The target was a thioredoxin-like fold domain-containing protein from Rhodobacterales.

Target sequence: MRILLKSLTFFTLALFLSSNFLNAADKFNLIYVEQQGCIYCEIWDEELSAIYPKTDEGNFAPLVRVDISEYEEKIEFVNPVVFTPTFILTKNLREIARIEGYIGDDLFWGMLEVVLKRETNFDEDLIKVNE

Starting antibody Fv, numbered sequentially along each chain: VH: DVQLQESGPSLVKPSQTLSLTCSVTGDSKKVTGASWIRKFPGNRLEYMGYVLRSGKTNYNPSLKSRISITRDTSKNQYYLDLNSVTTEDTATYYCANLFFEYWGQGTLVTVSA VL: DIVLTQSPATLSVTPGNSVSLSCRASQSVNKFLHWYQQKSHESPRLLIKYATILESGIPSRFRGRGRGTRFRLSINSVETEDFGMYFCQQFANNTITFGGGTKLEIK

This is the structural model for those sequences.
Amino acid sequence: MRILLKSLTFFTLALFLSSNFLNAADKFNLIYVEQQGCIYCEIWDEELSAIYPKTDEGNFAPLVRVDISEYEEKIEFVNPVVFTPTFILTKNLREIARIEGYIGDDLFWGMLEVVLKRETNFDEDLIKVNE
Amino acid sequence: DVQLQESGPSLVKPSQTLSLTCSVTGDSKKVTGASWIRKFPGNRLEYMGYVLRSGKTNYNPSLKSRISITRDTSKNQYYLDLNSVTTEDTATYYCANLFFEYWGQGTLVTVSA
Amino acid sequence: DIVLTQSPATLSVTPGNSVSLSCRASQSVNKFLHWYQQKSHESPRLLIKYATILESGIPSRFRGRGRGTRFRLSINSVETEDFGMYFCQQFANNTITFGGGTKLEIK
Repeated sequence: MRILLKSLTFFTLALFLSSNFLNAADKFNLIYVEQQGCIYCEIWDEELSAIYPKTDEGNFAPLVRVDISEYEEKIEFVNPVVFTPTFILTKNLREIARIEGYIGDDLFWGMLEVVLKRETNFDEDLIKVNE
Repeated sequence: DVQLQESGPSLVKPSQTLSLTCSVTGDSKKVTGASWIRKFPGNRLEYMGYVLRSGKTNYNPSLKSRISITRDTSKNQYYLDLNSVTTEDTATYYCANLFFEYWGQGTLVTVSA
Repeated sequence: DIVLTQSPATLSVTPGNSVSLSCRASQSVNKFLHWYQQKSHESPRLLIKYATILESGIPSRFRGRGRGTRFRLSINSVETEDFGMYFCQQFANNTITFGGGTKLEIK
């Protein structure tokens, strides 16, 4: 009885640890900080909101919308957000980069590529997938 | 390339509605909306507002009671209506894309009795 | 409203010399500021985006700098084609406003 209980406890702990290992991959998000009446938020939404989730960047770092007046306690920003739109790249809910403002899609994608290459393994995952 | 061109009357009487058209040619799919800007005598520039291809608008608060900006996506045209004009609305009117990268040539509108 | 104050109102320069134009914002606009040139009988021409980014096709003698409330446009070795009006324009948050302009003229 005592040996069987210890074996069952060890087996369930091993399964729990294995499950936690499989779920421990880094999670990236792009936090889109917006507000009502924001001119370039409305323009980004018109141009890119439907496109972003269909891109490799959008799949790697899914968009999360946050109103500038309503911070989520789970997200660690390096500095307060005082301008909209602001795009905060997070790793496991911690800010690792930000893109402030929107002045066209070419510059947006260019700046996003720079921060993804600098701060994450995004390019390594792309190369591996395309091989 | 994208090209924008303003058209409409050059003379409008006080209390009337000023109506202008912005026609977009060339790579018009890159233009997701249009902005209107005016330059007064004395070189002061004023942002007036925009309309998106979806029809959503943004207006300068100083004009919001008198301004309407609309579009016809099938014609690649954007329209400015400014109601109840006075001589103080005399200006050169420009249309531009949403990021002010591409501007029309401008059209001078004189408001005179 | 965010007010942009440009100085000087007029700047006289001999071609070949360098100049610096000032734009001051009444409150911080971060780097959400553009510079435009407008010559007589022409439309405004975008020179500098985001306070510092040179627009494609603009000569490298133009340079923008600044952040927050104080911005400058420099023209290294002014050419005769550079004379005209220069405007700054901010797009922070929910507003778009232009500065009053600086006229660059031959000395």

Every structure and binding outcome described here was computed, and none was measured.

In round 1, the edit was heavy-chain N58->M, at a CDR-H2 position that lay against target I39. The design ranked better and became the baseline. Methionine contacted target G37 instead, and its longer, nonpolar side chain may have suited the exposed loop surface there.

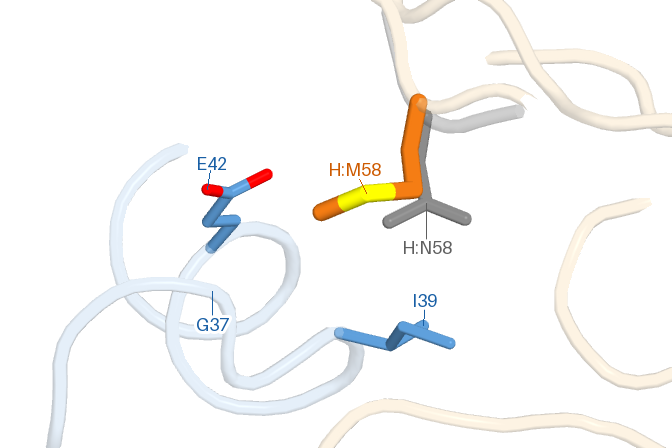
Heavy-chain N58->M near target G37, I39 and E42, with the old side chain in gray, the new one in orange and target residues in blue. In every panel, a dashed line is a polar contact in that particular model; the discussion ignores those that don't recur across predictions.

Round 2 combined light-chain N93->L and I96->Y in CDR-L3. The asparagine had grazed target V82 and F83, and the isoleucine had rested against target I39. The pair was predicted to be severely damaging. The complex could not be modelled reliably, so crowding by the larger tyrosine remained only a conjecture.

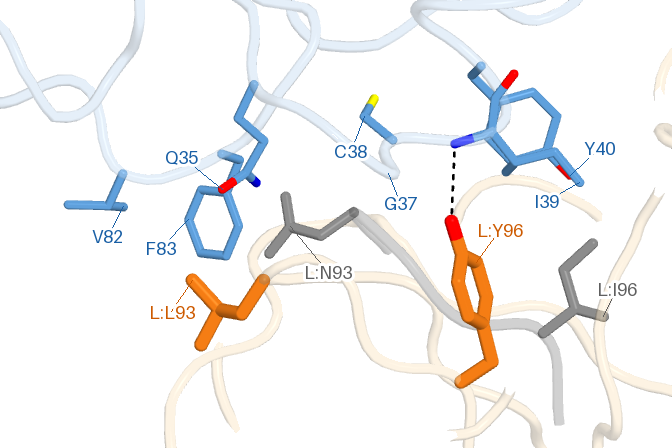
Light-chain I96->Y and N93->L with target I39, Y40, V82 and F83.

Round 3 paired heavy-chain F100->Y, in marginal contact with target Y40, with light-chain I96->V, beside target I39. The modelled interaction got much weaker. Tyrosine remained peripheral, valine scarcely reached I39, and light-chain Y50 traded its backbone hydrogen bond partner from target E100 to Y102. Poorer coverage of the hydrophobic I39 may have contributed.

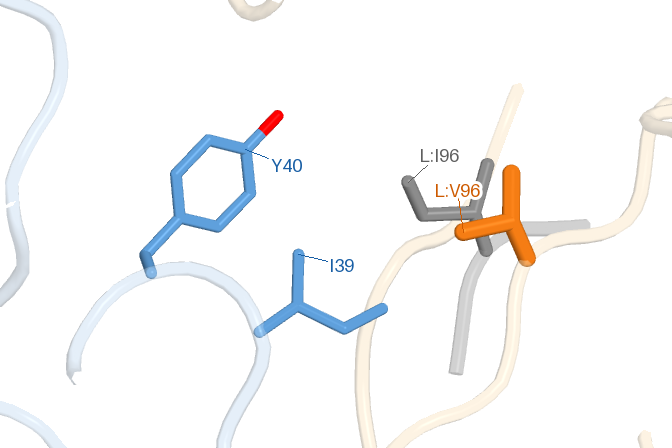
Light-chain I96->V with target I39 and Y40.

Light-chain F91->I and N93->S made up round 4. The phenylalanine had bridged target Y40 and I103, while the asparagine had brushed target V82 and F83. The design was inferior by the score. Isoleucine reached only Y40, serine made no stable contact, and heavy-chain F99 lost target E47. The smaller side chains probably left this arrangement of loops less well filled.

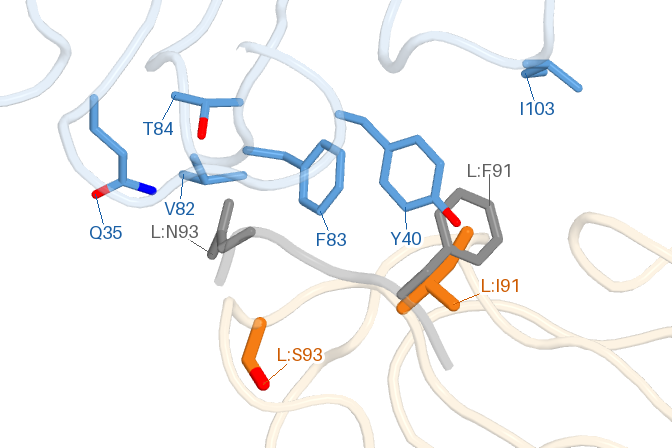
Light-chain F91->I and N93->S with target Y40, V82, F83 and I103.

Round 5 introduced heavy-chain F99->H and F100->T with light-chain N94->L. Heavy-chain F99 had sat among target Y40, I43, E47 and Y102 to G104, and its neighbor had skimmed Y40. Light-chain N94 had touched target G37 and C38, hydrogen bonding to the C38 backbone. The design was predicted to bind far worse. Histidine formed a hydrogen bond to E47 but otherwise kept only I43 and Y102, threonine lost contact, and leucine retained only G37. These losses apparently outweighed the new bond.

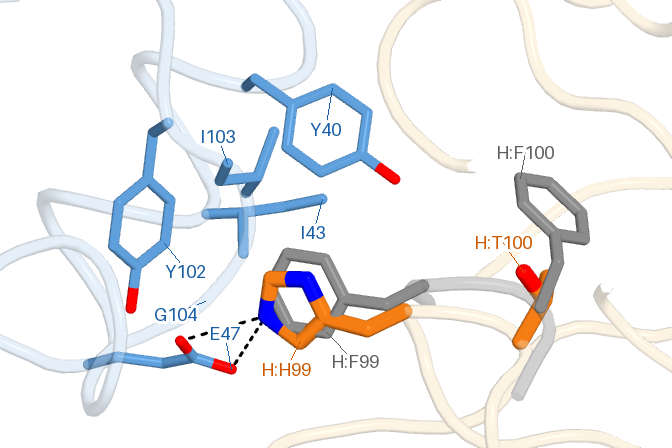
Heavy-chain F99->H and F100->T with target Y40, I43, E47 and Y102 to G104.

Round 6 tested heavy-chain L98->P alone. This CDR-H3 leucine had contacted target I43 and hydrogen bonded through its backbone to target Y40. The design ranked far worse. Proline preserved both interactions and heavy-chain L52 gained I43, but heavy-chain F99 lost target E47 and light-chain Y50 lost its nonpolar contact with target E100. The rigid proline may have positioned the adjacent phenylalanine poorly, although the contacts hardly explained so large a drop.

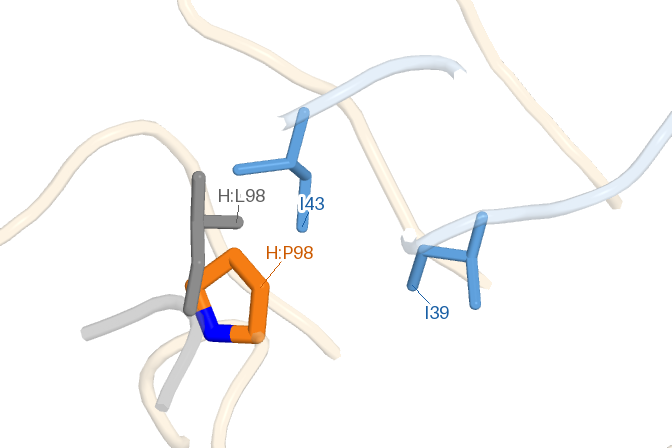
Heavy-chain L98->P with target I39 and I43.

In round 7, heavy-chain L52->I and S54->F were joined by light-chain F32->G. The leucine had touched target E46, the serine had hydrogen bonded to it, and the phenylalanine had covered target F83, E100 and G101. The result was greatly inferior by the score, with no dependable binding geometry. Removing a hydroxyl at one site and an aromatic ring at the other plausibly weakened both.

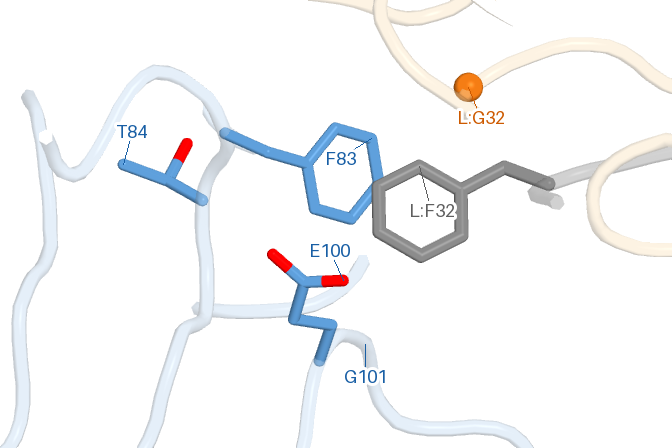
Light-chain F32->G with target F83, T84, E100 and G101.

Round 8 comprised light-chain V29->I, F91->I and N94->D. The valine had lightly touched target F83, the phenylalanine had contacted target Y40 and I103, and the asparagine had engaged target G37 and C38. The modelled interaction weakened sharply. Light-chain I29 made no lasting contact, I91 kept only Y40, and D94 merely grazed target G37 and I39. Aspartate cannot donate a side-chain hydrogen bond, which may explain the lost link to the C38 backbone, though its share of the outcome was unresolved.

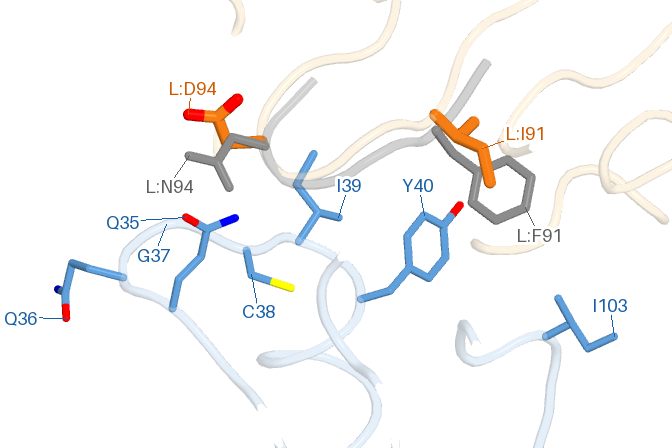
Light-chain N94->D and F91->I with target G37, C38, I39, Y40 and I103.

Round 9 brought together heavy-chain L98->P and F99->H with light-chain F91->I. The original residues had jointly covered target Y40, I43, E47 and Y102 to G104. The combination was predicted to be advantageous, and all three edits entered the baseline. Proline kept the leucine's interactions, isoleucine contacted Y40, and heavy-chain L52 gained I43. Histidine hydrogen bonded to E47 while also lying against Y40 and Y102 to G104. Each edit had previously appeared only in poorer designs, so their effects seemed interdependent. Histidine may have secured the E47 contact that phenylalanine lost when next to proline.

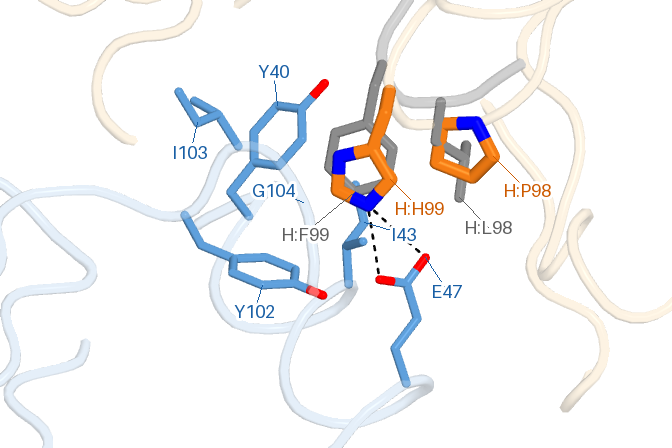
Heavy-chain F99->H and L98->P with target Y40, I43, E47 and Y102 to G104.

Round 10 applied heavy-chain T32->K, L52->N and F100->W. The threonine had hydrogen bonded to target E47, the leucine had spanned target E42, I43 and E46, and the phenylalanine had just reached target Y40. The design ranked far below the baseline and could not be placed on the target with confidence. Loss of the compact hydroxyl and the nonpolar leucine along this helix was one possible cause.

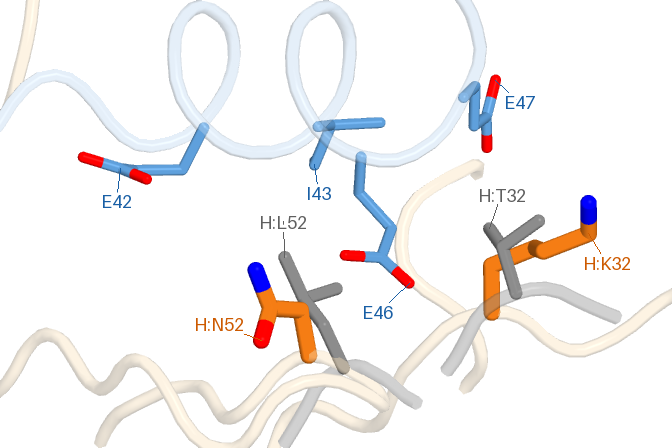
Heavy-chain L52->N and T32->K with target E42, I43, E46 and E47.

The edits in round 11 were heavy-chain M58->Y and light-chain I91->L, whose predecessors had touched target G37 and Y40, respectively. The modelled interaction got stronger, and both were carried forward. Tyrosine lay against target I39, while leucine maintained the Y40 contact. An aromatic face over I39 or a better aliphatic fit beside Y40 could have accounted for the gain.

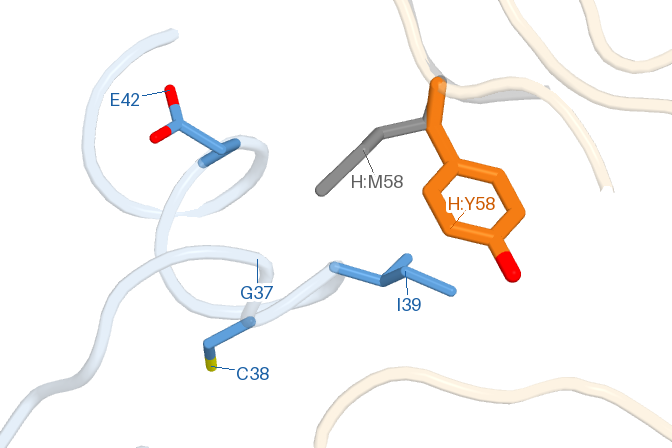
Heavy-chain M58->Y with target G37, C38, I39 and E42.

Round 12 combined heavy-chain S54->G and F100->M with light-chain N94->V. The serine had bonded to target E46 through both backbone and side chain, the phenylalanine had skimmed target Y40, and the asparagine now touched only target G37. The design was predicted to bind worse. Glycine kept just the backbone bond, methionine stayed marginal, and valine added target Q35. The missing serine hydroxyl was a plausible cost.

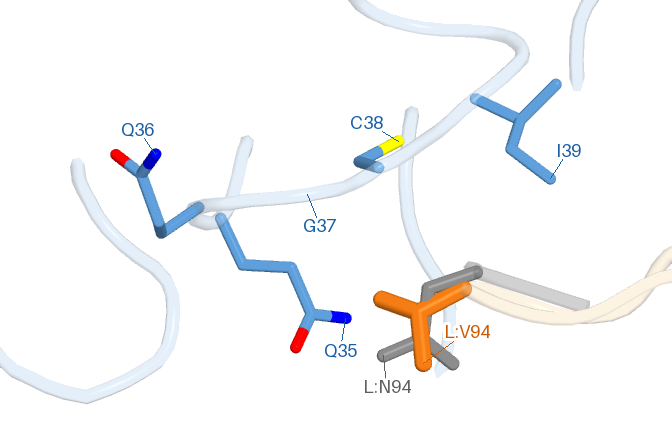
Light-chain N94->V with target Q35, G37, C38 and I39.

Round 13 consisted of heavy-chain T32->K and L52->H, replacing the hydrogen bond donor to target E47 and the leucine across target E42, I43 and E46. The pair was predicted to be strongly damaging. Lysine touched E47 without forming a hydrogen bond or salt bridge, and histidine retained only E46. Backbone hydrogen bonds from heavy-chain S54 to target E46 and from light-chain N93 to target I39 also disappeared. Close fit seemed to matter more on this acidic helix than added positive charge.

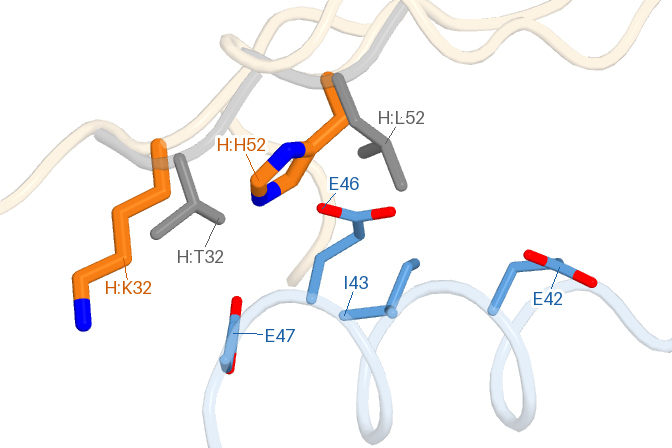
Heavy-chain L52->H and T32->K with target E42, I43, E46 and E47.

In round 14, heavy-chain T32->D and H99->D replaced residues that had both hydrogen bonded to target E47, the histidine also touching target Y40 and Y102. The design ranked much worse, and its placement was uncertain. Exchanging donors for carboxylates next to a glutamate probably introduced repulsion.

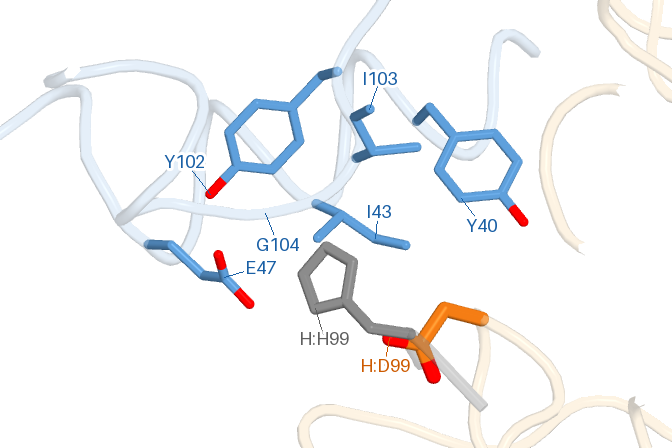
Heavy-chain H99->D with target Y40, I43, E47 and Y102 to G104.

Round 15 made light-chain F32->G, N94->I and T95->M. The phenylalanine had covered target F83, E100 and G101, the asparagine had touched target G37, and the threonine had brushed target I39. The design was inferior by the score. Glycine kept only faint contact with F83, isoleucine added target Q35, and methionine remained peripheral. Light-chain Y50 picked up F83 and G101, but probably did not fully replace the missing ring.

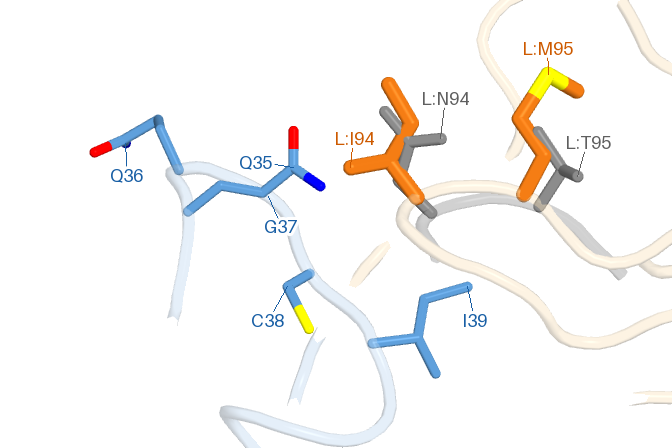
Light-chain N94->I and T95->M with target Q35, G37, C38 and I39.

Round 16 was the single edit light-chain Y50->K, at a CDR-L2 position that had contacted target I103 and hydrogen bonded to the target E100 backbone. It was predicted to be tolerated, with essentially no change, and was not retained. Lysine reproduced both interactions, although light-chain N30 lost its bond to E100. An aliphatic stem ending in a donor apparently served as well as tyrosine.

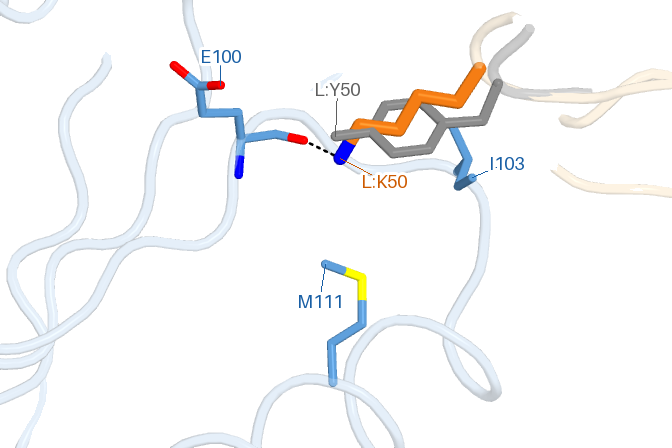
Light-chain Y50->K with target E100, I103 and M111.

Round 17 paired light-chain Y50->Q, again facing target E100 and I103, with light-chain A92->V, which faced target F83. The design ranked about the same, and the baseline was kept. Glutamine held I103 without the E100 hydrogen bond, and valine kept F83 while light-chain N93 lost it. The bond may have been dispensable, unless valine compensated for its loss.

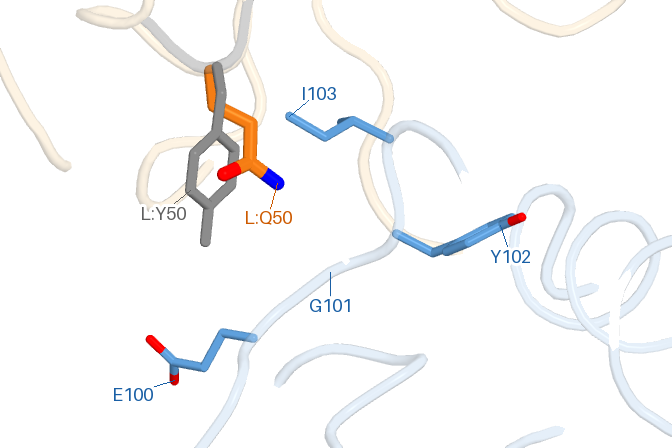
Light-chain Y50->Q with target E100, G101, Y102 and I103.

The best design overall came from round 11 and differed from the start by heavy-chain N58->Y, L98->P and F99->H and light-chain F91->L. It was predicted to bind far better than the starting antibody, with a confidently modelled interface.

Final sequence: VH: DVQLQESGPSLVKPSQTLSLTCSVTGDSKKVTGASWIRKFPGNRLEYMGYVLRSGKTYYNPSLKSRISITRDTSKNQYYLDLNSVTTEDTATYYCANPHFEYWGQGTLVTVSA VL: DIVLTQSPATLSVTPGNSVSLSCRASQSVNKFLHWYQQKSHESPRLLIKYATILESGIPSRFRGRGRGTRFRLSINSVETEDFGMYFCQQLANNTITFGGGTKLEIK

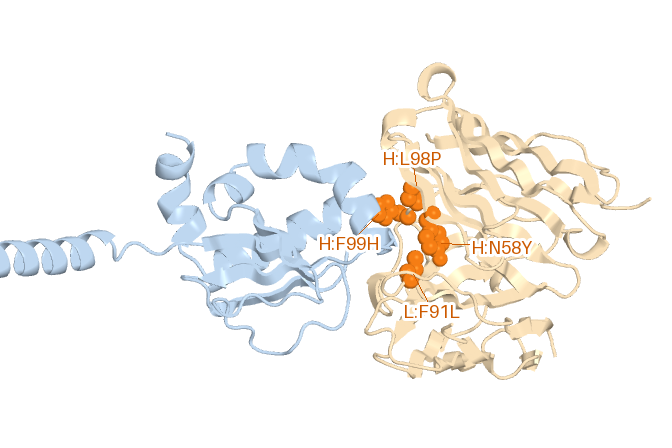
The final complex, with the target in pale blue, the binder in pale orange and side chains that differ from the start as orange spheres.

Along the target's acidic helix, the predictions favored closely fitted hydrogen bond donors: heavy-chain T32 and H99 at E47, and heavy-chain S54 at E46. Heavy-chain K56 supplied a salt bridge to target E42. The hydrophobic target residues nearby were best matched by nonpolar or aromatic partners, with heavy-chain Y50 and Y58 and light-chain I96 at I39, light-chain L91 at Y40, and heavy-chain L52 and P98 at I43. Proline was favored only in the company of heavy-chain H99 and an aliphatic residue at light-chain position 91.

At the target's loops, the predictions favored keeping aromatic light-chain F32 over F83, E100 and G101, and light-chain N93 hydrogen bonded to the I39 and T84 backbones. Light-chain N30 and R67 provided polar partners for target E100, while light-chain position 50 accepted different long side chains against target I103. Carboxylates facing target E47, lysine at heavy-chain position 32, polar replacements for heavy-chain L52, glycine at light-chain position 32, and substitutions of heavy-chain S54 or F100 or light-chain N93, N94 or I96 all occurred only in designs predicted to bind worse. The predictions therefore favored avoiding them, although none was tested in isolation.